Fitting a minibinder to a small secreted Streptomyces protein

A protein surface that mixes oily and charged side chains poses a chemical problem. Covering the oily groups releases water and favors association, but covering a charge is costly unless it finds a new partner. The target here, a small secreted protein from an unclassified Streptomyces (or possibly one domain of it), presents such a mixture.

The target sequence is: MLVLSGCGGEDDGQKKTDAWAKKVCDAWGPQLKKIESSNVDIKRVATESSKPEEVQQTDSAAFQVMSEAYKSMGTALTGAGVPPVKGGEETQNAAVQGFAATSKGYADLKVKMDALDVKDQTKFAEGLKEVAGGLEAATQGGKQALDKLKTGGLDKAMNGQPGCQVQTTTAG

The starting design, a 71-residue minibinder, is: QKESKSAADEIRSLLNSSPELRPYEEEVEKELKEAEEKDGGSADAKIAAELLIQAIEPILLIELRIEKFEK

Folding the sequences together gives this model.
């Protein structure tokens, strides 16, 4: 914004931070949409009369997409370079590590989902409890990554970017 | 169905329109309120609140399916 010095002569640090956030959030936008679409698929088989085979196939595909999306979000952080803020390298490394942990968690959950016994609904449900527990642990990495970006002073720049805004309405 | 609302309002609407998620509504509402307090105390929850729901939504949905298969 042109608050400090009129046209184009702003504090270079804030301008670079906004450019960093735009680069990250432009890359994140498509990935967040893939995660949302995968959640829609999981919701469909959670709320409909779906057999274990259909739940297994749908959730496995969703976990693979989510794993790839979180990996891409971490790659986008690395690709944007160190954010030009105090402690930016430590913040970036911690956030990348958190997204990598979540990506790996979803990949591991896909493997576990594929191994579930679809012939016995009670055993399938018991296996899903293990999947849910592993997913809970995996999402902590991504949550911590977002908290690190926020406490690292990047949240204002990122909140201003359309690509970092999640929509919960029906996908078009 | 399509509305211009704050992100927090849309997340709350999703929870209200998905009765299968009711057992987790209290926990999610607590986290939404904490995010709003951190982000300046408005009903406009920011990126943190929106991304939190995306992170926990699959947990809630899979737990709903677990319950259905156990019955």
């Amino acid at each position: 914004m042109l608050v400090l010095s009129g046209c184009g002569g702003e504090d270079d640090g804030q301008k670079k931070t906004d450019a960093w956030a735009k680069k990250v959030c432009d890359a994140w936008g498509p990935q967040l949409k893939k995660i949302e679409s995968s959640n829609v698929d999981i919701k469909r088989v959670a709320t409909e009369s779906s057999k274990p085979e259909e739940v297994q196939q749908t959730d496995s595909a969703a976990f693979q997409v989510m794993s790839e999306a979180y990996k891409s979000m971490g790659t986008a952080l690395t690709g944007a370079g160190v954010p030009p803020v105090k402690g930016g390298e430590e913040t970036q490394n911690a956030a990348v590590q958190g997204f990598a942990a979540t990506s790996k968690g979803y990949a591991d959950l896909k493997v576990k989902m594929d191994a579930l016994d679809v012939k016995d609904q009670t055993k399938f449900a018991e296996g899903l409890k293990e999947v849910a527990g592993g997913l809970e642990a995996a999402t902590q990495g991504g949550k911590q990554a977002l908290d690190k970006l926020k406490t690292g002073g990047l949240d204002k720049a990122m909140n201003g970017q359309p690509g970092c805004q999640v929509q919960t309405t029906t996908a078009g | 169905q399509k509305e211009s609302k704050s992100a927090a309002d849309e997340i709350r609407s999703l929870l209200n329109s998905s009765p299968e998620l009711r057992p987790y509504e209290e926990e999610v509402e607590k986290e939404l309120k904490e995010a709003e307090e951190k982000d300046g105390g408005s009903a406009d929850a920011k990126i943190a609140a929106e991304l939190l729901i995306q992170a926990i939504e699959p947990i809630l949905l899979i737990e709903l399916r677990i319950e259905k298969f156990e019955k």

Every verdict on binding comes from a prediction, and the structures too are computed rather than measured.

The binder lays its third helix along the target, with binder I47 near target N159 and C164 at one end, and binder F69 among target P52, V55 and F124 at the other. A script chooses the mutations, all of them in the binder. Each candidate is made from the best design so far, called the template, and compared with it.

What happens when I59E puts a charge in the middle of the third helix? The candidate ranks worse, and the template stays. The isoleucine lies against target L135 and E136. The mutant cannot be placed reliably on the target, so its contacts offer no explanation.

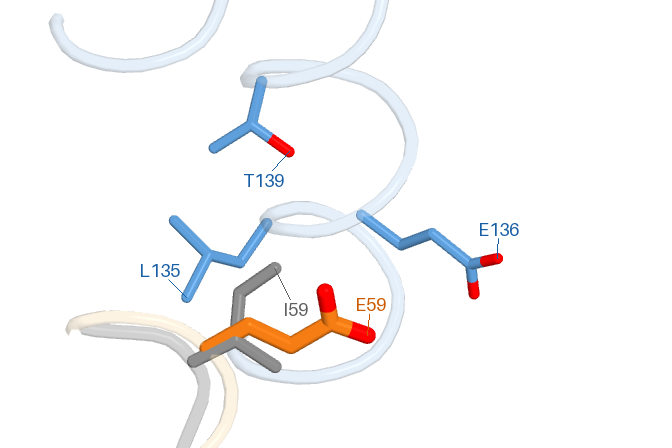
I59E near target L135, E136 and T139, with the old side chain in gray, the new one in orange and target residues in blue. In every panel, a dashed line is a polar contact in that particular model; the text follows the consensus of the predictions, so the two can differ.

How does E31R in the second helix fare alongside E50M and E70I in the third? The predicted effect is negative, and all are dropped. Binder E31 has no consistent partner, E50 rests on target V166, and E70 forms a salt bridge with target K129. Isoleucine cannot keep that bridge, but with three changes and an uncertain new pose, the cause remains open.

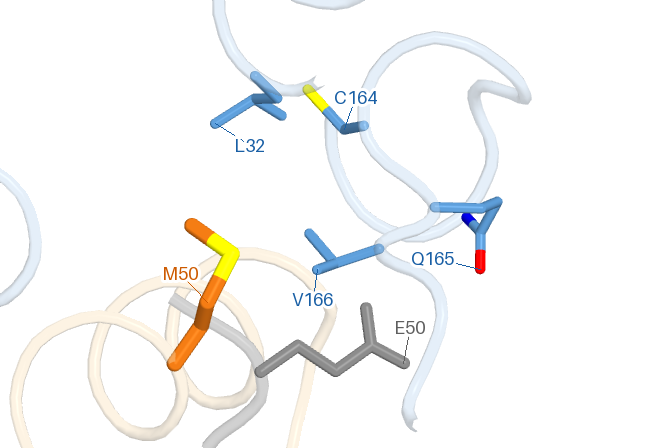
E50M beside target L32, C164, Q165 and V166.

What about E50L, L61I and F69L, spread along the third helix? This set also ranks worse and is discarded. Besides the contact with target V166, it alters binder L61, which covers target I42, K43 and A46, and the ring nestled among target P52, V55 and F124. No dependable pose emerges to show which change matters.

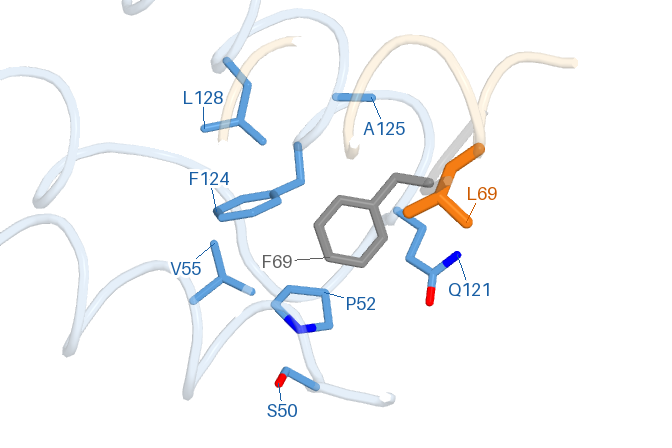
F69L laid onto the template's pose, among target P52, V55, Q121 and F124.

What comes of R65N, late in the third helix? It ranks better and becomes the template. Arginine hydrogen-bonds to the backbone of target V45 and E48, while the shorter asparagine rests against target A46 and V55. Binder I62 gains contact with target V131 and L135, and binder K68 moves a backbone hydrogen bond from target T47 to V45. A smaller, neutral residue may let its neighbors settle more closely.

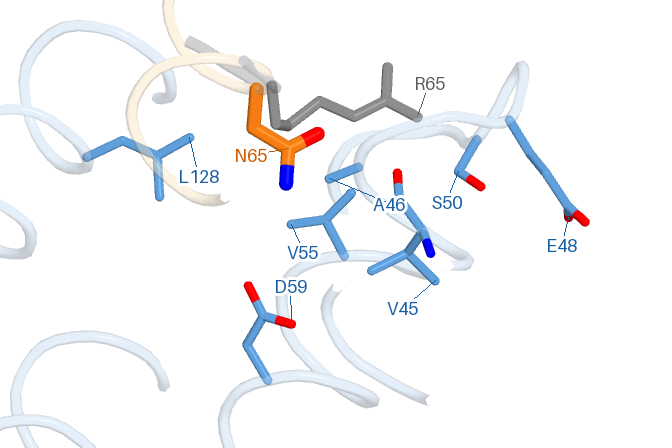
R65N with target V45, A46, E48 and V55.

How do K46Q, A55K and L61W work together on the same helix? Their predicted effect is negative, so none is kept. Position 46 loses a faint contact with target N159. The tryptophan extends to target T47, but binder I62 loses target V131 and L135, and the new lysine, still on target T139, sits near the like charge of target K143. Bulk at 61 or that local repulsion could be responsible.

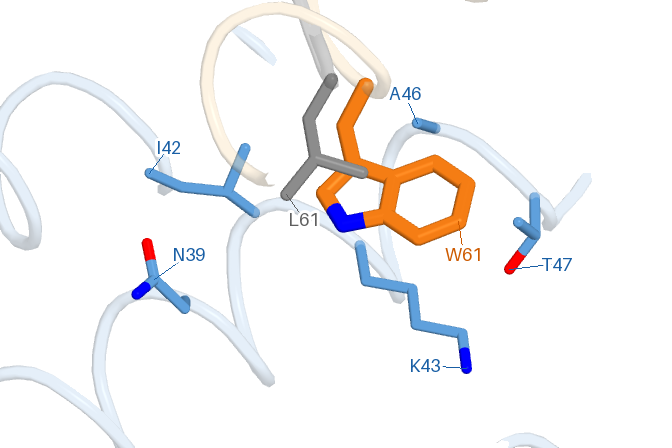
L61W against target I42, K43, A46 and T47.

What do P58Q and L64F do to the third helix? The pair ranks better, and both carry forward. Proline only grazes the target, whereas glutamine hydrogen-bonds to target N39 and Y106 and lies against M66 and L135. Phenylalanine turns a marginal contact with target A46 into coverage of the loop from A46 to E48. Satisfied polar groups, a broader surface and the removal of a helix-straining proline may all contribute.

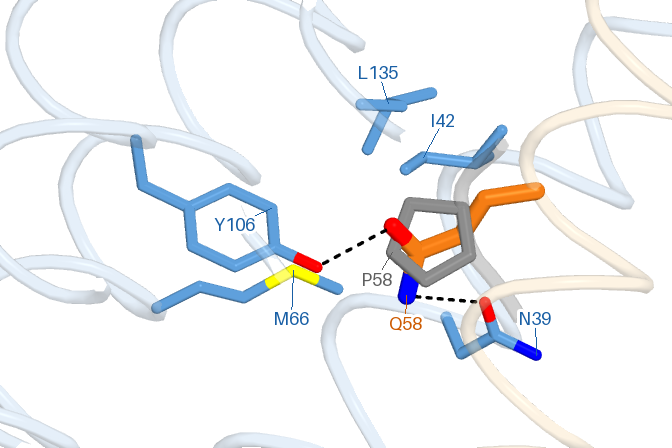
P58Q among target N39, I42, M66, Y106 and L135.

What follows from D44L and A45D at the start of that helix, together with L61A? The predicted effect is positive, giving a new template. Aspartate 44 sits against target M158 and D155, another acid; leucine keeps those neighbors and adds target W28, L149 and K150. Binder D45 makes a salt bridge with target K150, which alanine hardly reaches. Binder A61 retains only target I42, while binder E57 picks up target K43. The new residues seem well matched to an oily patch edged by a lysine, though the credit cannot be divided.

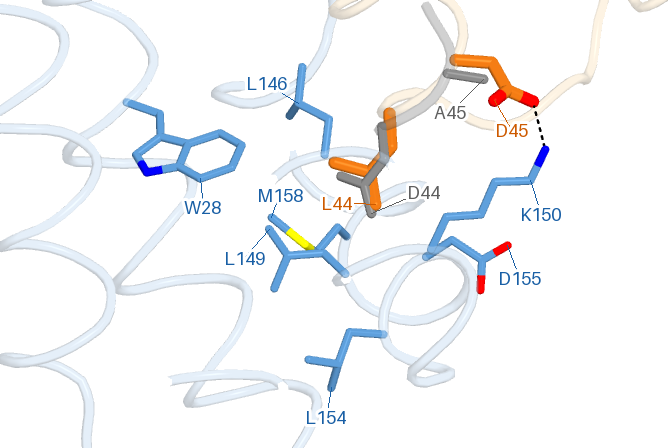
D44L and A45D near target W28, L149, K150, D155 and M158.

Where do Y24H and E31V in the second helix, plus F69M, leave the design? It ranks about the same, and the template holds. Binder Y24's contact with target E136 and binder E31's salt bridge with target K143 both disappear. Methionine keeps most of the phenylalanine's partners, losing target K51 and L128, which suggests that a flexible hydrophobic chain can stand in for the ring.

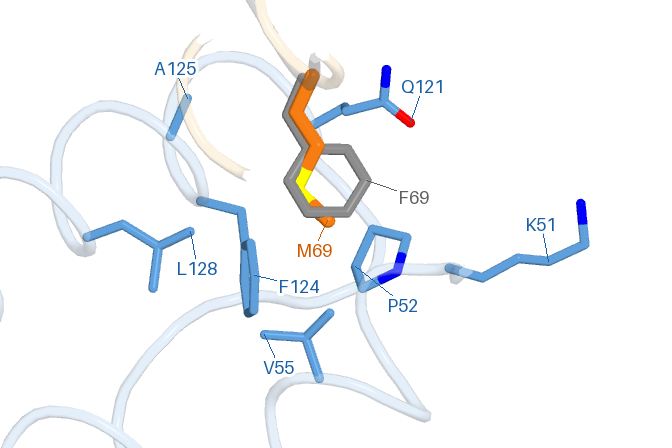
F69M among target P52, V55, Q121 and F124.

What is the effect of I47W and F69D, at opposite ends of the third helix? The candidate ranks far worse and is set aside. The pose shifts, tryptophan loses isoleucine's contacts with target W28 and C164, and aspartate merely brushes target Q121 and F124. A charge probably suits that largely oily pocket poorly, and the tryptophan may be too large for its own site.

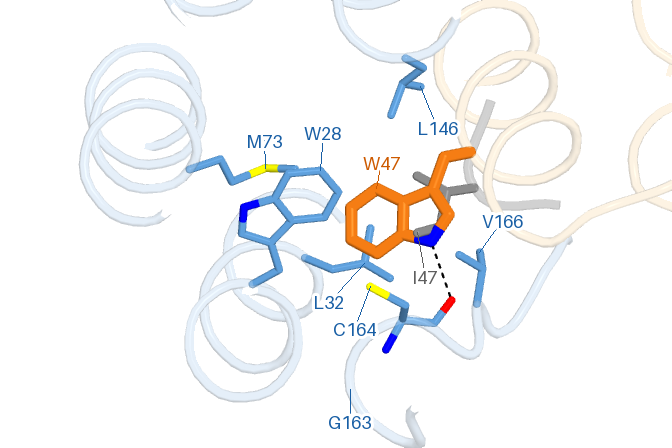
I47W beside target W28, L32, L146, C164 and V166.

Do E50Q and I62F change the ranking? Hardly at all, so neither is adopted. Glutamine stays on target V166 and removes a like charge near target E36. Phenylalanine keeps target L128 and A132 and reaches others, including F63, M113 and V131, but binder L51 loses target L32 and I35. Gains in one place may be offset in another.

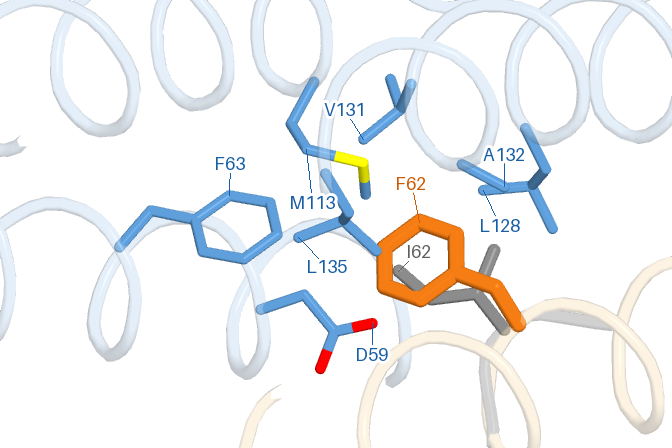
I62F surrounded by target F63, M113, L128, V131 and A132.

How does the third helix take A55L, E57I and K68D? The predicted effect is strongly negative, and the template is unchanged. In a shifted pose, position 55 moves from target T139 to F63 and A132. Position 57 gives up a hydrogen bond to target N39 and a salt bridge with K43, and position 68 loses its hydrogen bonds to target T47 and S50. Those polar links may help hold the helix in register.

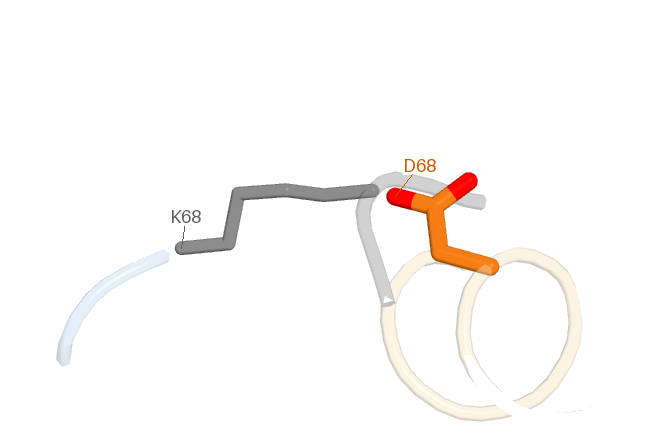
K68D with the old binder laid onto the new pose, where no target residue is close enough to draw.

What if F64V and F69L replace two rings with smaller hydrophobic groups? The result is roughly neutral, and the rings stay. Valine touches only target A46, while leucine keeps target P52, Q121 and F124 and adds A125. Binder K71 gains a salt bridge with target E48, perhaps making up for the reduced coverage.

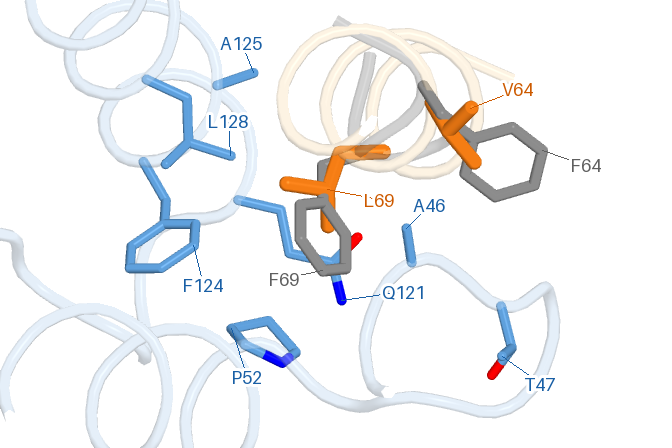
F69L and F64V with target A46, T47, P52, Q121 and F124.

And the conservative pair F64Y and K68R? It ranks about level with the template and is not kept. Tyrosine hydrogen-bonds to target E48, and arginine adds a bond to that residue's backbone while preserving lysine's links to target T47 and S50. Extra hydrogen bonds may earn little on a loop where water can supply them too.

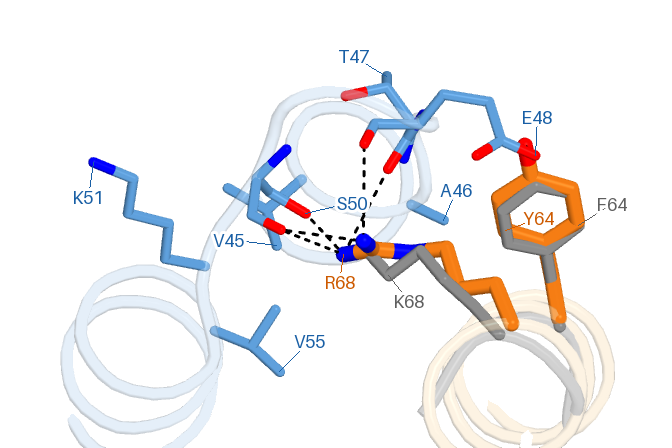
K68R and F64Y along target A46, T47, E48 and S50.

What happens when S42G, in the loop before the third helix, accompanies I59E? This candidate ranks better and takes over as the template. Serine only skims target K150, D155 and N159, and glycine skims N159 alone. Glutamate trades isoleucine's contact with target L135 for a light touch on A132 and L135. These contacts do not explain the gain. Since I59E alone ranks worse in the starting design, either the glycine or the intervening mutations may matter.

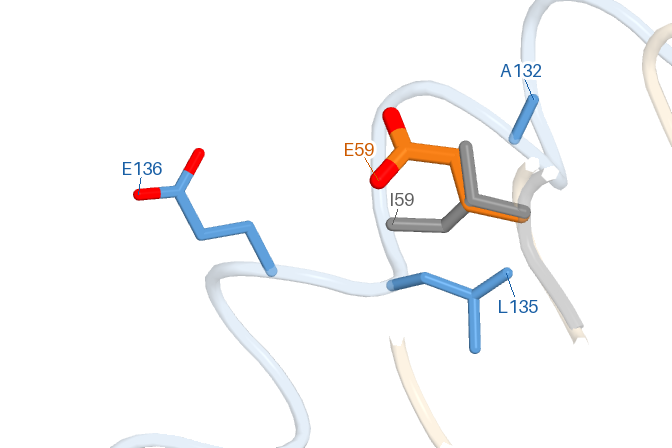
I59E near target A132, L135 and E136.

How does E31R do when paired with F69Y? The predicted effect is negative, and both are dropped. Position 31 exchanges one like-charged neighbor, target E136, for another, target K143. Tyrosine stays in the pocket and hydrogen-bonds to the backbone of target S50 and K51. The new repulsion or the cost of burying a hydroxyl could outweigh those bonds.

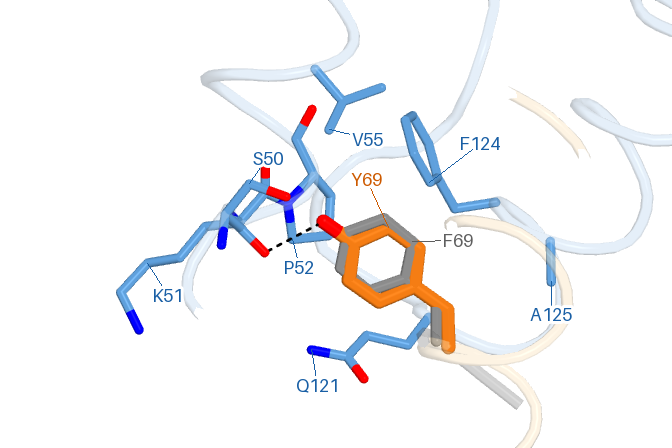
F69Y among target S50, K51, P52, V55 and F124.

What do I47H and A55M bring? The design ranks worse, leaving the template in place. Histidine hydrogen-bonds to the backbone of target C164 but loses isoleucine's contacts with target W28 and V166. Methionine extends from target T139 to L135 and E136. A polar ring in the oily site around 47 is a plausible cause, though it is not tested alone.

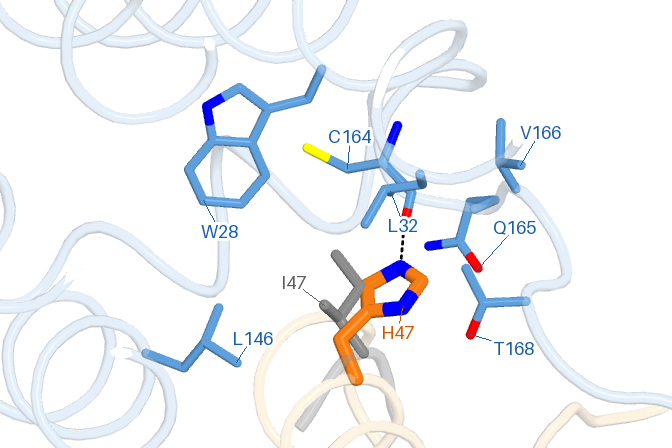
I47H beside target W28, L32, L146, C164 and V166.

What does A55R do by itself? Its predicted effect is positive, and it is kept. Alanine touches only target T139, while arginine also lies along target L135 and E136, and binder Q58 gives up its contact with L135. The long chain probably covers more surface and places its positive charge near an acid, although no salt bridge is modelled.

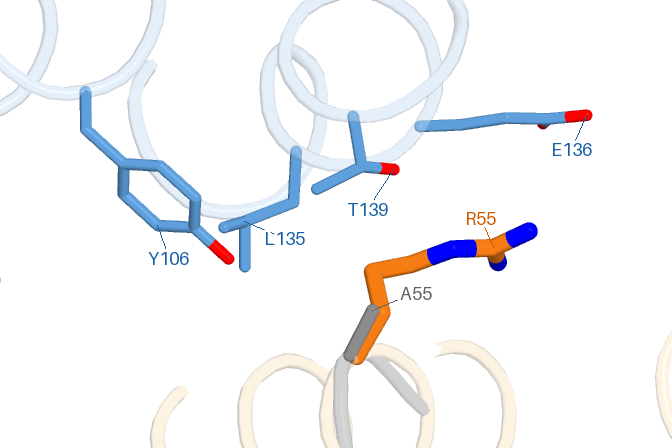
A55R with target Y106, L135, E136 and T139.

That candidate is the best overall. It carries S42G, D44L, A45D, A55R, P58Q, I59E, L61A, L64F and R65N, ranks far better than the start, and has a confidently predicted interface.

Its sequence is: QKESKSAADEIRSLLNSSPELRPYEEEVEKELKEAEEKDGGGALDKIAAELLIQRIEQELAIEFNIEKFEK

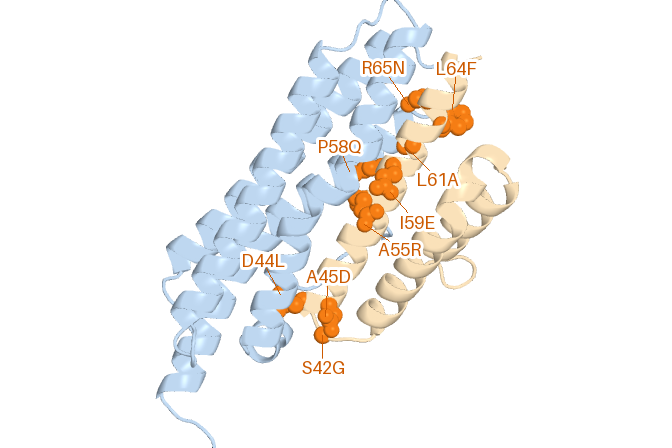
The final complex, with the target in pale blue, the binder in pale orange and side chains that differ from the start as orange spheres.

The predictions favor a helix with hydrophobic anchors at both ends. Binder L44 and I47 cover the patch around target W28, and F69 fills the pocket by target P52 and F124, where methionine and leucine also appear tolerable in some combinations. Between them, binder I62 and I66 rest on target L128, and F64 covers the loop at target A46 to E48.

Polar residues are favored where they have partners: binder Q58 with target N39 and Y106, binder E57 with target N39 and K43, binder D45 with target K150, and binder K68 with the target's loop backbone. Single mutations support asparagine over arginine at 65 and arginine over alanine at 55, and a small residue suffices at 61. The things to avoid, all inferred from combined mutations, are an acid at 69, bulky or polar rings at 47, tryptophan at 61, and the loss of the polar links at 57 and 68.